Side-chain swaps in a minibinder for an archaeal Panacea domain

The target was an antitoxin SocA-like Panacea domain-containing protein from a Thermoprotei archaeon.

Target sequence: MMLKDVLLYLLSYYSSCVQEWLGGRKKIQKLMFLVDYDVEGSAVRKLGLSGAEYKILVYGPYSDDVANAIEELVEEGKVEEIIISKGFSQRRLTDKFLEELKYEDGRLYLYRPITPAPKLRPMVKERVEYVVDRYGGLSGGYLEKFISEKLRLTPVVKEKYFGVTIDEYLGKLAKHLC

Starting binder: QTRYVIPPNSPVLSDEEKKRLSESVDLMLEWSNGNLDQKNPKVKEAVKEALEAIVEIAKAAYEKEEKQAQ

Structure prediction before any mutation:
């Protein structure tokens, strides 16, 4: 299973219902995070439907698993990827710059699925569709700020918990709120 | 063929295509960073048009490069 199937289904539903091409690696990361975590309640709740692991980085939750999954889908011929480079800004070796290399690196990435969507368990399918319906019209940058607000990830908190998994962070947050 | 990479200043693009592509990519990147009003209908339409232009130009450029390589 499961992560590549969930991601391919998400891209397929997005392509049908929002826009034929999805723009941005950050947007993929944030939509998948919202598939795996319910941020709309009084406390953030793990759903864990894709199996991806997320860590706190400069721009909030990031999953190497999701990044690898999209790369694999492109390499397997299931997803088209268009990459357009505008050119690079002058480099600086900071945590922010290194994280930008994981996302966009001064490039625009566009994705469109080209193989049939996989069959998902009804609960997973329903969650993906809800997330895309509610959040799919919003940019990755908007979703980044929205998710950081819901997770209470101020700049100080992000620095303190840099590289910590979201599950570990939520465990600490729940302890302090009670 | 599932990955299309369009280099800056591709020689197969006309000056008009390069300008249209650059302007469309600038708009898409600005929107993607969360800088434009995500709910404004004019912004939504401009982003849709920019995305369509990018895809059109990128695929046409790839086809031109493929033909020249034959």
């Amino acid at each position: 299973m499961m992560l590549k199937d969930v991601l391919l289904y998400l891209l397929s539903y997005y392509s049908s219902c929002v826009q034929e091409w999805l723009g941005g690696r950050k947007k993929i990361q944030k939509l998948m995070f919202l598939v795996d975590y319910d941020v709309e309640g009084s406390a953030v709740r793990k759903l864990g439907l894709s199996g991806a692991e997320y860590k706190i980085l400069v721009y909030g939750p990031y999953s190497d698993d999701v990044a690898n999954a999209i790369e694999e889908l492109v390499e397997e011929g299931k997803v088209e990827e268009i990459i357009i480079s505008k050119g690079f800004s002058q480099r600086r070796l900071t945590d922010k710059f290194l994280e930008e290399l994981k996302y966009e690196d001064g490039r625009l990435y566009l994705y469109r699925p080209i193989t049939p969507a996989p069959k998902l368990r009804p609960m997973v399918k329903e969650r993906v569709e809800y997330v895309v319906d509610r959040y799919g019209g919003l940019s990755g940058g908007y979703l980044e700020k929205f998710i950081s607000e819901k997770l209470r990830l101020t700049p100080v908190v992000k620095e303190k918990y840099f590289g910590v998994t979201i599950d570990e962070y939520l465990g600490k947050l729940a302890k302090h709120l009670c | 063929q599932t990955r299309y990479v369009i280099p800056p200043n591709s020689p197969v693009l006309s000056d008009e295509e390069k300008k249209r592509l650059s302007e469309s990519v600038d708009l898409m990147l600005e929107w993607s960073n969360g800088n434009l009003d995500q709910k404004n209908p004019k912004v939504k339409e401009a982003v849709k048009e920019a995305l369509e232009a990018i895809v059109e130009i990128a695929k046409a450029a790839y086809e031109k490069e493929e033909k020249q390589a034959q």

Every structure here, and every gain, loss or tie in binding, was computed rather than measured.

We began with p.Val5Pro, p.Pro8Val and p.Lys48Asp in the binder. Val5 had rested on target Ile83, Pro8 on Ser85, and Lys48 had grazed Gln19. The binder ended up binding better in the prediction and became the reference, the design to build on. Pro5 only brushed Ile83, but Asp48 hydrogen-bonded to Gln19, and Val8 met Lys86 and paired backbones with Ser85. Valine has the backbone NH that proline lacks, which may have extended the strand pairing.

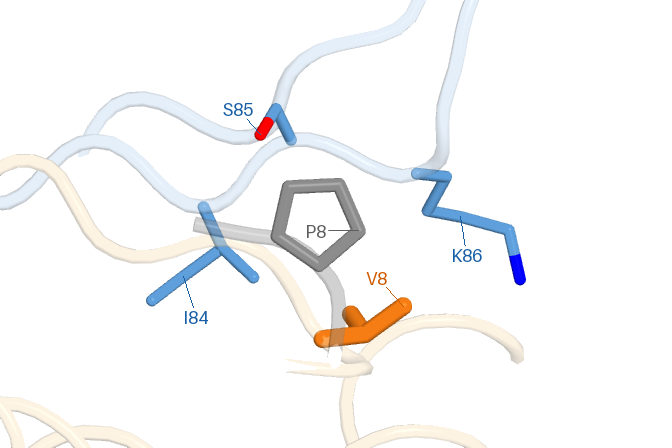
The p.Pro8Val swap near Ser85 and Lys86, with the old side chain gray, the new orange and target residues blue. Throughout, dashed lines are the polar contacts of just the one model drawn; the discussion ignores those that don't recur across predictions.

Next came p.Asp26Glu, p.Asn33Tyr and p.Ala58Leu. Asp26 had a salt bridge with target Lys86, while Asn33 skimmed Gly141 and Ala58 skimmed Ile82 and Ile84. Relative to the reference, predicted binding deteriorated sharply. Leu58 reached target Ile84, but Tyr33 found little purchase and the salt bridge vanished, perhaps because glutamate was too long.

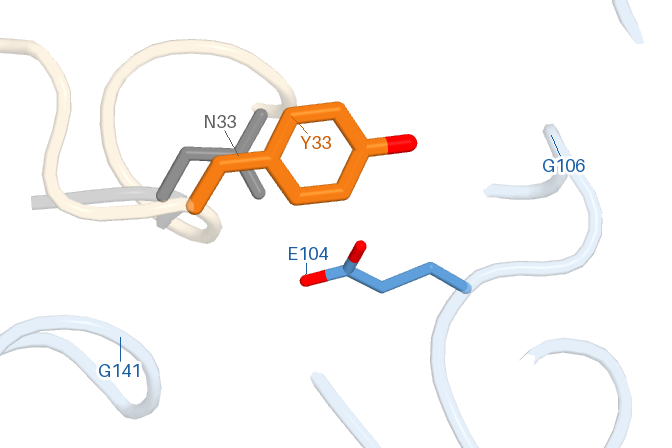
The p.Asn33Tyr swap beside target Glu104, Gly106 and Gly141.

The third trial combined p.Val8Ile, p.Asn33Leu and p.Ile54Phe. Val8 lay along target Ser85 and Lys86, Asn33 hardly engaged, and helical Ile54 sat against Ile84 and Leu108. The combination was predicted to be highly unfavorable. No reliable pose emerged, so crowding by the phenylalanine ring remained a guess.

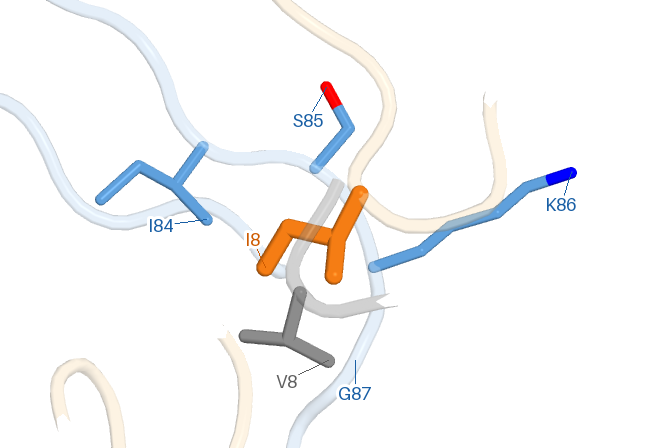
The p.Val8Ile swap near target Ser85 and Lys86.

Then came p.Arg3His, p.Ile54Lys and p.Val55Asn. Arg3, on the binder's strand, formed salt bridges with target Glu71 and Glu81; Ile54 and Val55 covered Ile84, Leu108, Trp21 and Ile82. The modelled hold loosened drastically, again without a trustworthy pose. Removing a positive charge while making a greasy face polar plausibly cost too much.

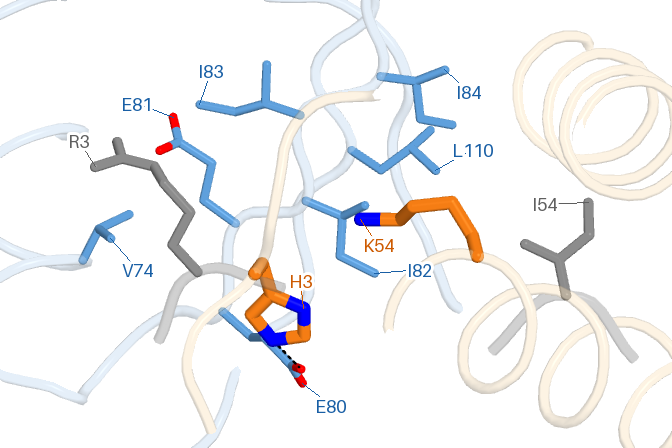
The swaps p.Arg3His and p.Ile54Lys with target Glu81, Ile82 and Ile84.

In p.Arg3Lys, p.Tyr4Trp and p.Lys59Pro, that arginine changed alongside Tyr4, which paired backbones with target Glu81 and Ile83, and Lys59, which formed a salt bridge with Glu80. These swaps rendered the binder far less potent in the model. Lys3 and Trp4 made only glancing contact, and Pro59 touched Ile82 but offered no charge. Lysine may not have replaced arginine's reach, and proline may have strained the helix.

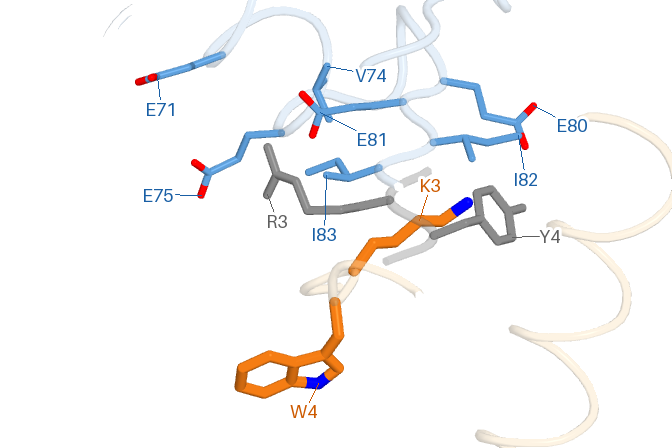
The swaps p.Arg3Lys and p.Tyr4Trp near target Glu71, Glu80 and Glu81.

We moved to p.Trp31Phe, p.Gln38Asn and p.Glu66Gln. Trp31 and Gln38 both hydrogen-bonded to target Ser139; Glu66 had no lasting partner. Predicted binding ended up about as before, so the reference stayed. Phe31 and Asn38 each kept a hydrogen bond to Ser139, which probably made these conservative changes tolerable.

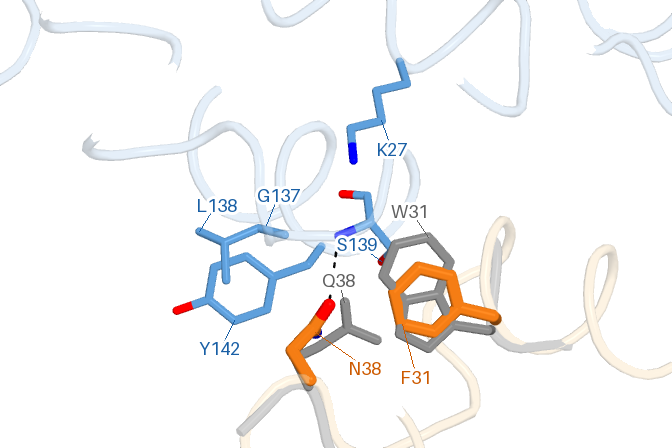
The swaps p.Gln38Asn and p.Trp31Phe around target Leu138, Ser139 and Tyr142.

The seventh trial made p.Arg3Glu, p.Leu51Ser and p.Ala58Ile. Arg3 had faced the target's glutamates, Leu51 had nestled among Gln19, Trp21 and Leu110, and Ala58 had little contact. Against the reference, computed binding fell steeply. Ser51 hydrogen-bonded to target Gln19 and Ile58 met Ile82 and Ile84, but Glu3 disengaged. Charge repulsion and lost hydrophobic cover were likely contributors.

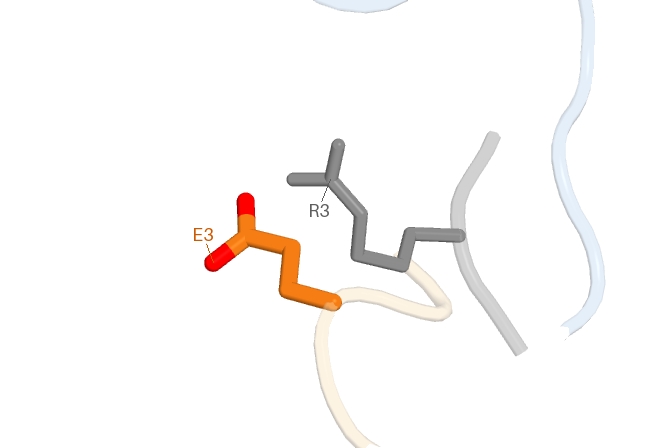
The p.Arg3Glu swap, with the old binder laid onto the new pose.

Next were p.Gln1Met, p.Tyr4Trp and p.Leu51Pro, replacing a terminal residue grazing target Glu80, the strand tyrosine and the leucine beside Trp21. The set was unfavorable for predicted binding. Met1 had no stable partner, and Trp4 kept tyrosine's contacts this time. Pro51 retained only target Trp21, and binder Asp48 lost Gln19, suggesting a disturbed helix.

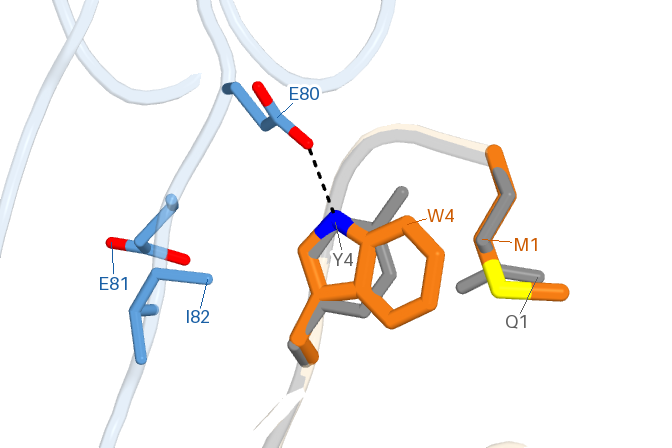
The swaps p.Tyr4Trp and p.Gln1Met near target Glu80, Glu81 and Ile82.

Then we had p.Leu29Phe, p.Gln38Val and p.Asp48Ser, whose original residues contacted target Leu108, Ser139 and Gln19, respectively. The predicted hold loosened. Phe29 gained contacts and Ser48 still bonded to Gln19, but Val38 lay against Leu138 and Tyr142 without bonding to Ser139. The missing amide may have mattered.

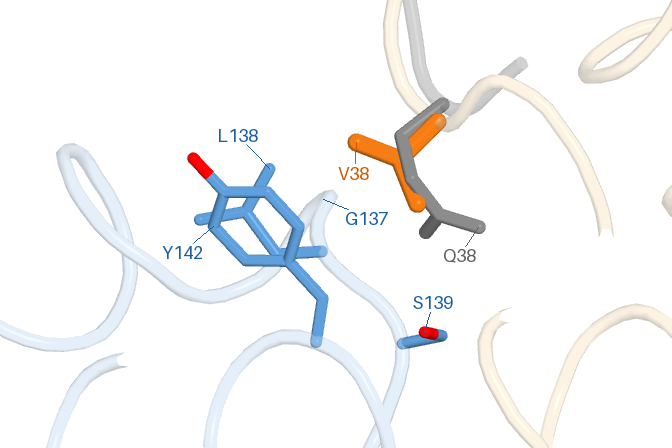
The p.Gln38Val swap beside target Leu138, Ser139 and Tyr142.

The tenth trial brought p.Ile6Lys, p.Pro7Gln and p.Gly34Leu. Ile6 paired backbones with target Ile83 and Ser85, Pro7 brushed Ser85, and the Gly34 backbone bonded to Ser139. The swaps rendered the binder much less potent, by prediction. The pose shifted, Lys6 lost Ser85, and Leu34 merely grazed Ser139. That loop may have needed glycine's flexibility.

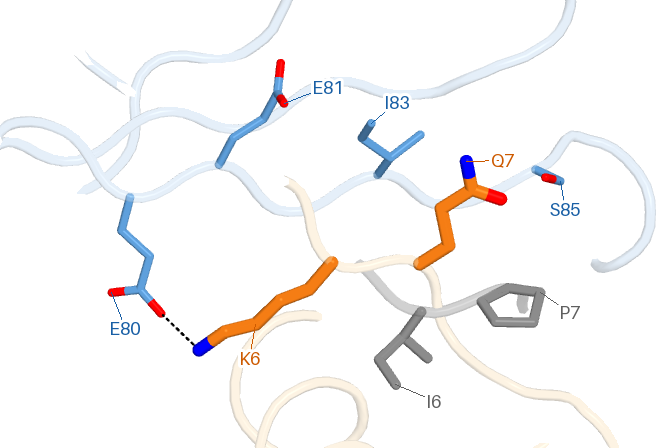
The swaps p.Ile6Lys and p.Pro7Gln near target Ile83 and Ser85, with the old binder overlaid on the new pose.

Next came p.Thr2Tyr, p.Arg3Asp and p.Trp31Gln. Thr2 bonded to target Val74 and Glu81, Arg3 held its salt bridges, and Trp31 covered Leu138 and Ser139. The binder ended up far worse in predicted binding. It moved, leaving Tyr2 scarcely in contact and Asp3 and Gln31 without steady partners. An acid at position 3 again looked poorly suited to the target's glutamates.

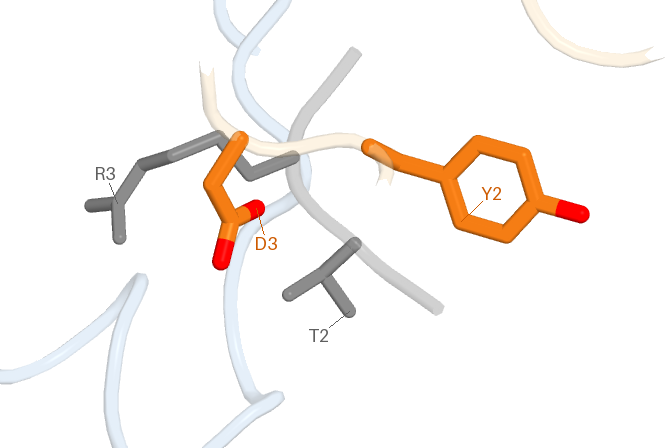
The swaps p.Thr2Tyr and p.Arg3Asp, with the old binder laid onto the new pose.

In p.Gln1Met, p.Met28Phe and p.Gln38Ala, the outgoing residues had skimmed target Glu80, leaned on Leu108 and bonded to Ser139, respectively. Relative to the reference, modelled binding deteriorated. Phe28 added target Gly23, but neither Met1 nor Ala38 made lasting contact. Losing the Ser139 bonds was again a plausible cost.

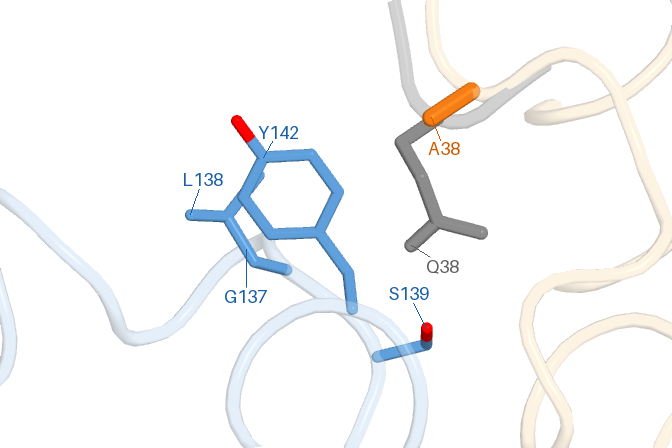
The p.Gln38Ala swap near target Ser139 and Tyr142.

We then saw p.Ile54Met, p.Ala58His and p.Lys59Met, all on the second helix. Ile54 touched target Ile84 and Leu108, Ala58 lay near Ile84, and Lys59 paired with Glu80. The trio was computed to be unfavorable. Met54 kept its partners and His58 reached Ile84, while Met59 settled on Trp21. The lost salt bridge perhaps outweighed any relief from the like charge of target Arg112 nearby.

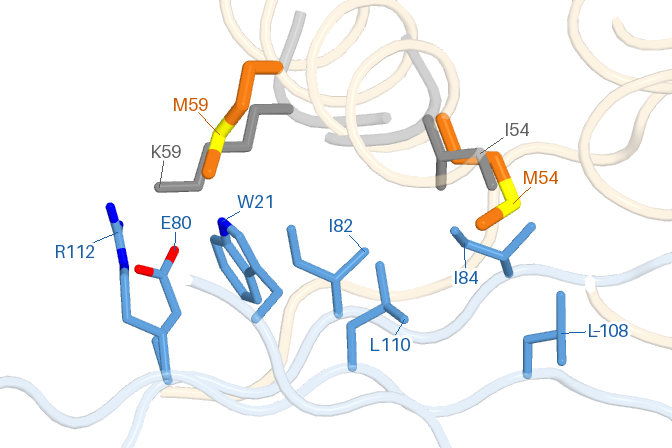
The swaps p.Lys59Met and p.Ile54Met among target Trp21, Glu80 and Ile84.

The fourteenth trial made p.Tyr4Met, p.Ile6Val and p.Val8Ile, at residues pairing with the target's strand from Glu81 to Ser85. The predicted hold was essentially unchanged, and the reference stood. Val6 and Ile8, both good strand formers, preserved their backbone bonds, so Ile8 alone was unlikely to explain the third trial. Met4 lost steady contact, perhaps offset by a new salt bridge from binder Arg3 to target Glu80.

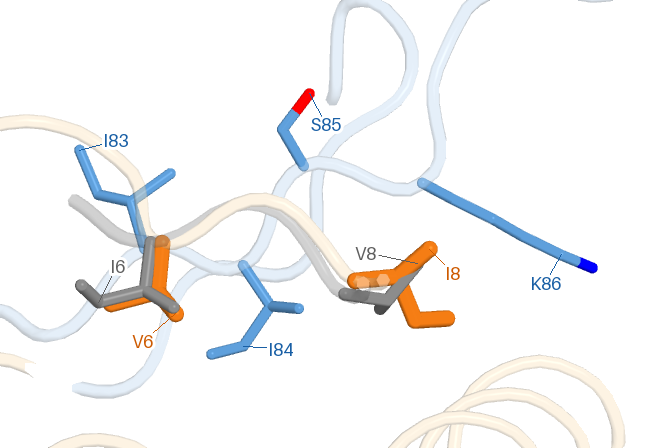
The swaps p.Ile6Val and p.Val8Ile along target Ile83 to Lys86.

Next were p.Pro7Ser, p.Asp37Ala and p.Lys39Pro. Pro7 had brushed target Ser85, and the other two, in a loop, had no steady partners. These swaps rendered the binder more potent in the model, making it the new reference. Ser7 still grazed Ser85, Ala37 stayed free, and Pro39 just reached target Leu138. The contacts did not explain the gain; proline may have steadied the loop.

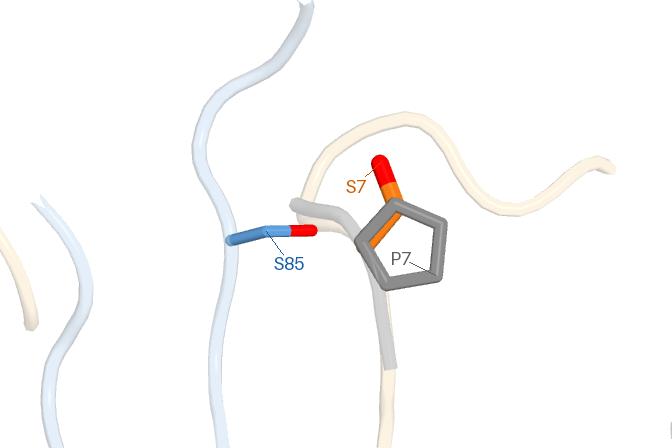
The p.Pro7Ser swap beside target Ser85.

On that design came p.Met28Ala, p.Gln38Asn and p.Gln68Leu. Met28 rested on target Leu108, Gln38 bonded to Ser139, and Gln68 had no regular contact. The binder ended up binding worse in the prediction. Ala28 still touched Leu108, but Asn38 lost Ser139, unlike in the sixth trial. The shorter amide apparently depended on its surroundings.

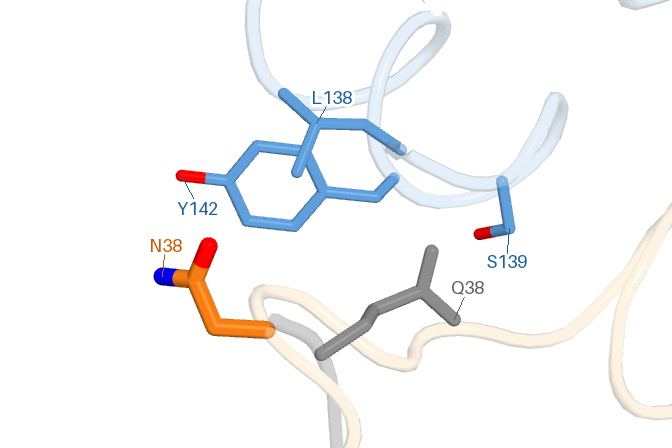
The p.Gln38Asn swap near target Leu138, Ser139 and Tyr142.

Then came p.Asp48Gly, p.Ile54Leu and p.Val55Gly. Asp48 bonded to target Gln19, Ile54 covered Ile84 and Leu108, and Val55 covered Trp21 and Ile82. Against the reference, predicted binding deteriorated severely. Both glycines made only faint contact, and Leu54 lost Leu108. Glycine probably hollowed out the interface and weakened the helix.

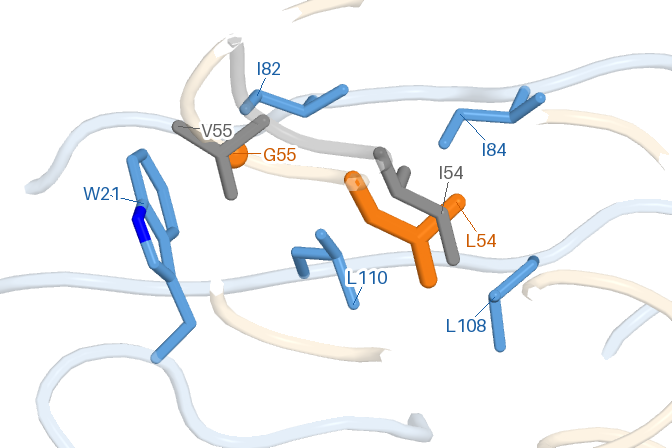
The swaps p.Ile54Leu and p.Val55Gly facing target Trp21, Ile82, Ile84 and Leu108.

The eighteenth trial made p.Asn9Asp, p.Asp48Asn and p.Leu51Val. Asn9 skimmed target Lys86, Asp48 bonded to Gln19, and Leu51 touched Gln19, Trp21 and Leu110. The set was neutral for predicted binding and was not kept. Asp9 had no lasting contact, Asn48 retained the hydrogen bond, and Val51 kept Gln19 and Trp21. An uncharged amide and a smaller hydrophobe seemed sufficient.

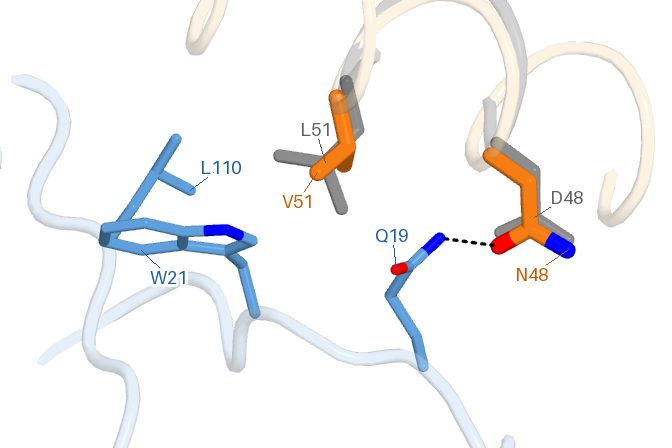
The swaps p.Leu51Val and p.Asp48Asn with target Gln19, Trp21 and Leu110.

The best design was therefore that of the fifteenth trial, carrying p.Val5Pro, p.Pro7Ser, p.Pro8Val, p.Asp37Ala, p.Lys39Pro and p.Lys48Asp. It was predicted to bind far better than the start, with a confidently modelled interface.

Final binder: QTRYPISVNSPVLSDEEKKRLSESVDLMLEWSNGNLAQPNPKVKEAVDEALEAIVEIAKAAYEKEEKQAQ

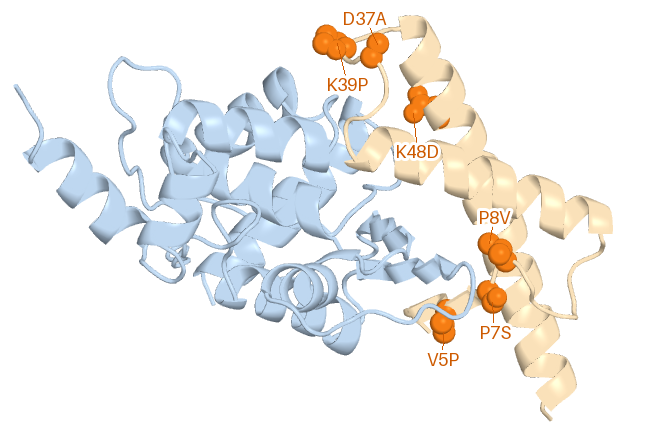
The final complex, target pale blue and binder pale orange, with side chains that differ from the start as orange spheres.

So what did this target want? Swaps always came in groups, so single-position lessons remained inferences. The predictions favored a binder strand paired along target Glu81 to Ser85, with Arg3 facing Glu71 and Glu81, and valine or isoleucine at positions 6 and 8. They favored aliphatic side chains at binder positions 51, 54 and 55, over target Trp21, Ile82, Ile84 and Leu110, with Val25, Met28 and Leu29 covering target Leu108.

Around that core, they favored binder Asp26 against Lys86, Lys59 against Glu80, a small hydrogen-bonding residue at 48 for Gln19, and an aromatic at 31, Gly34 and Gln38 beside Ser139. The changes to avoid, on these predictions, were replacing Arg3, losing the Ser139 bonds, and putting proline, glycine or polar residues into the second helix's contact face.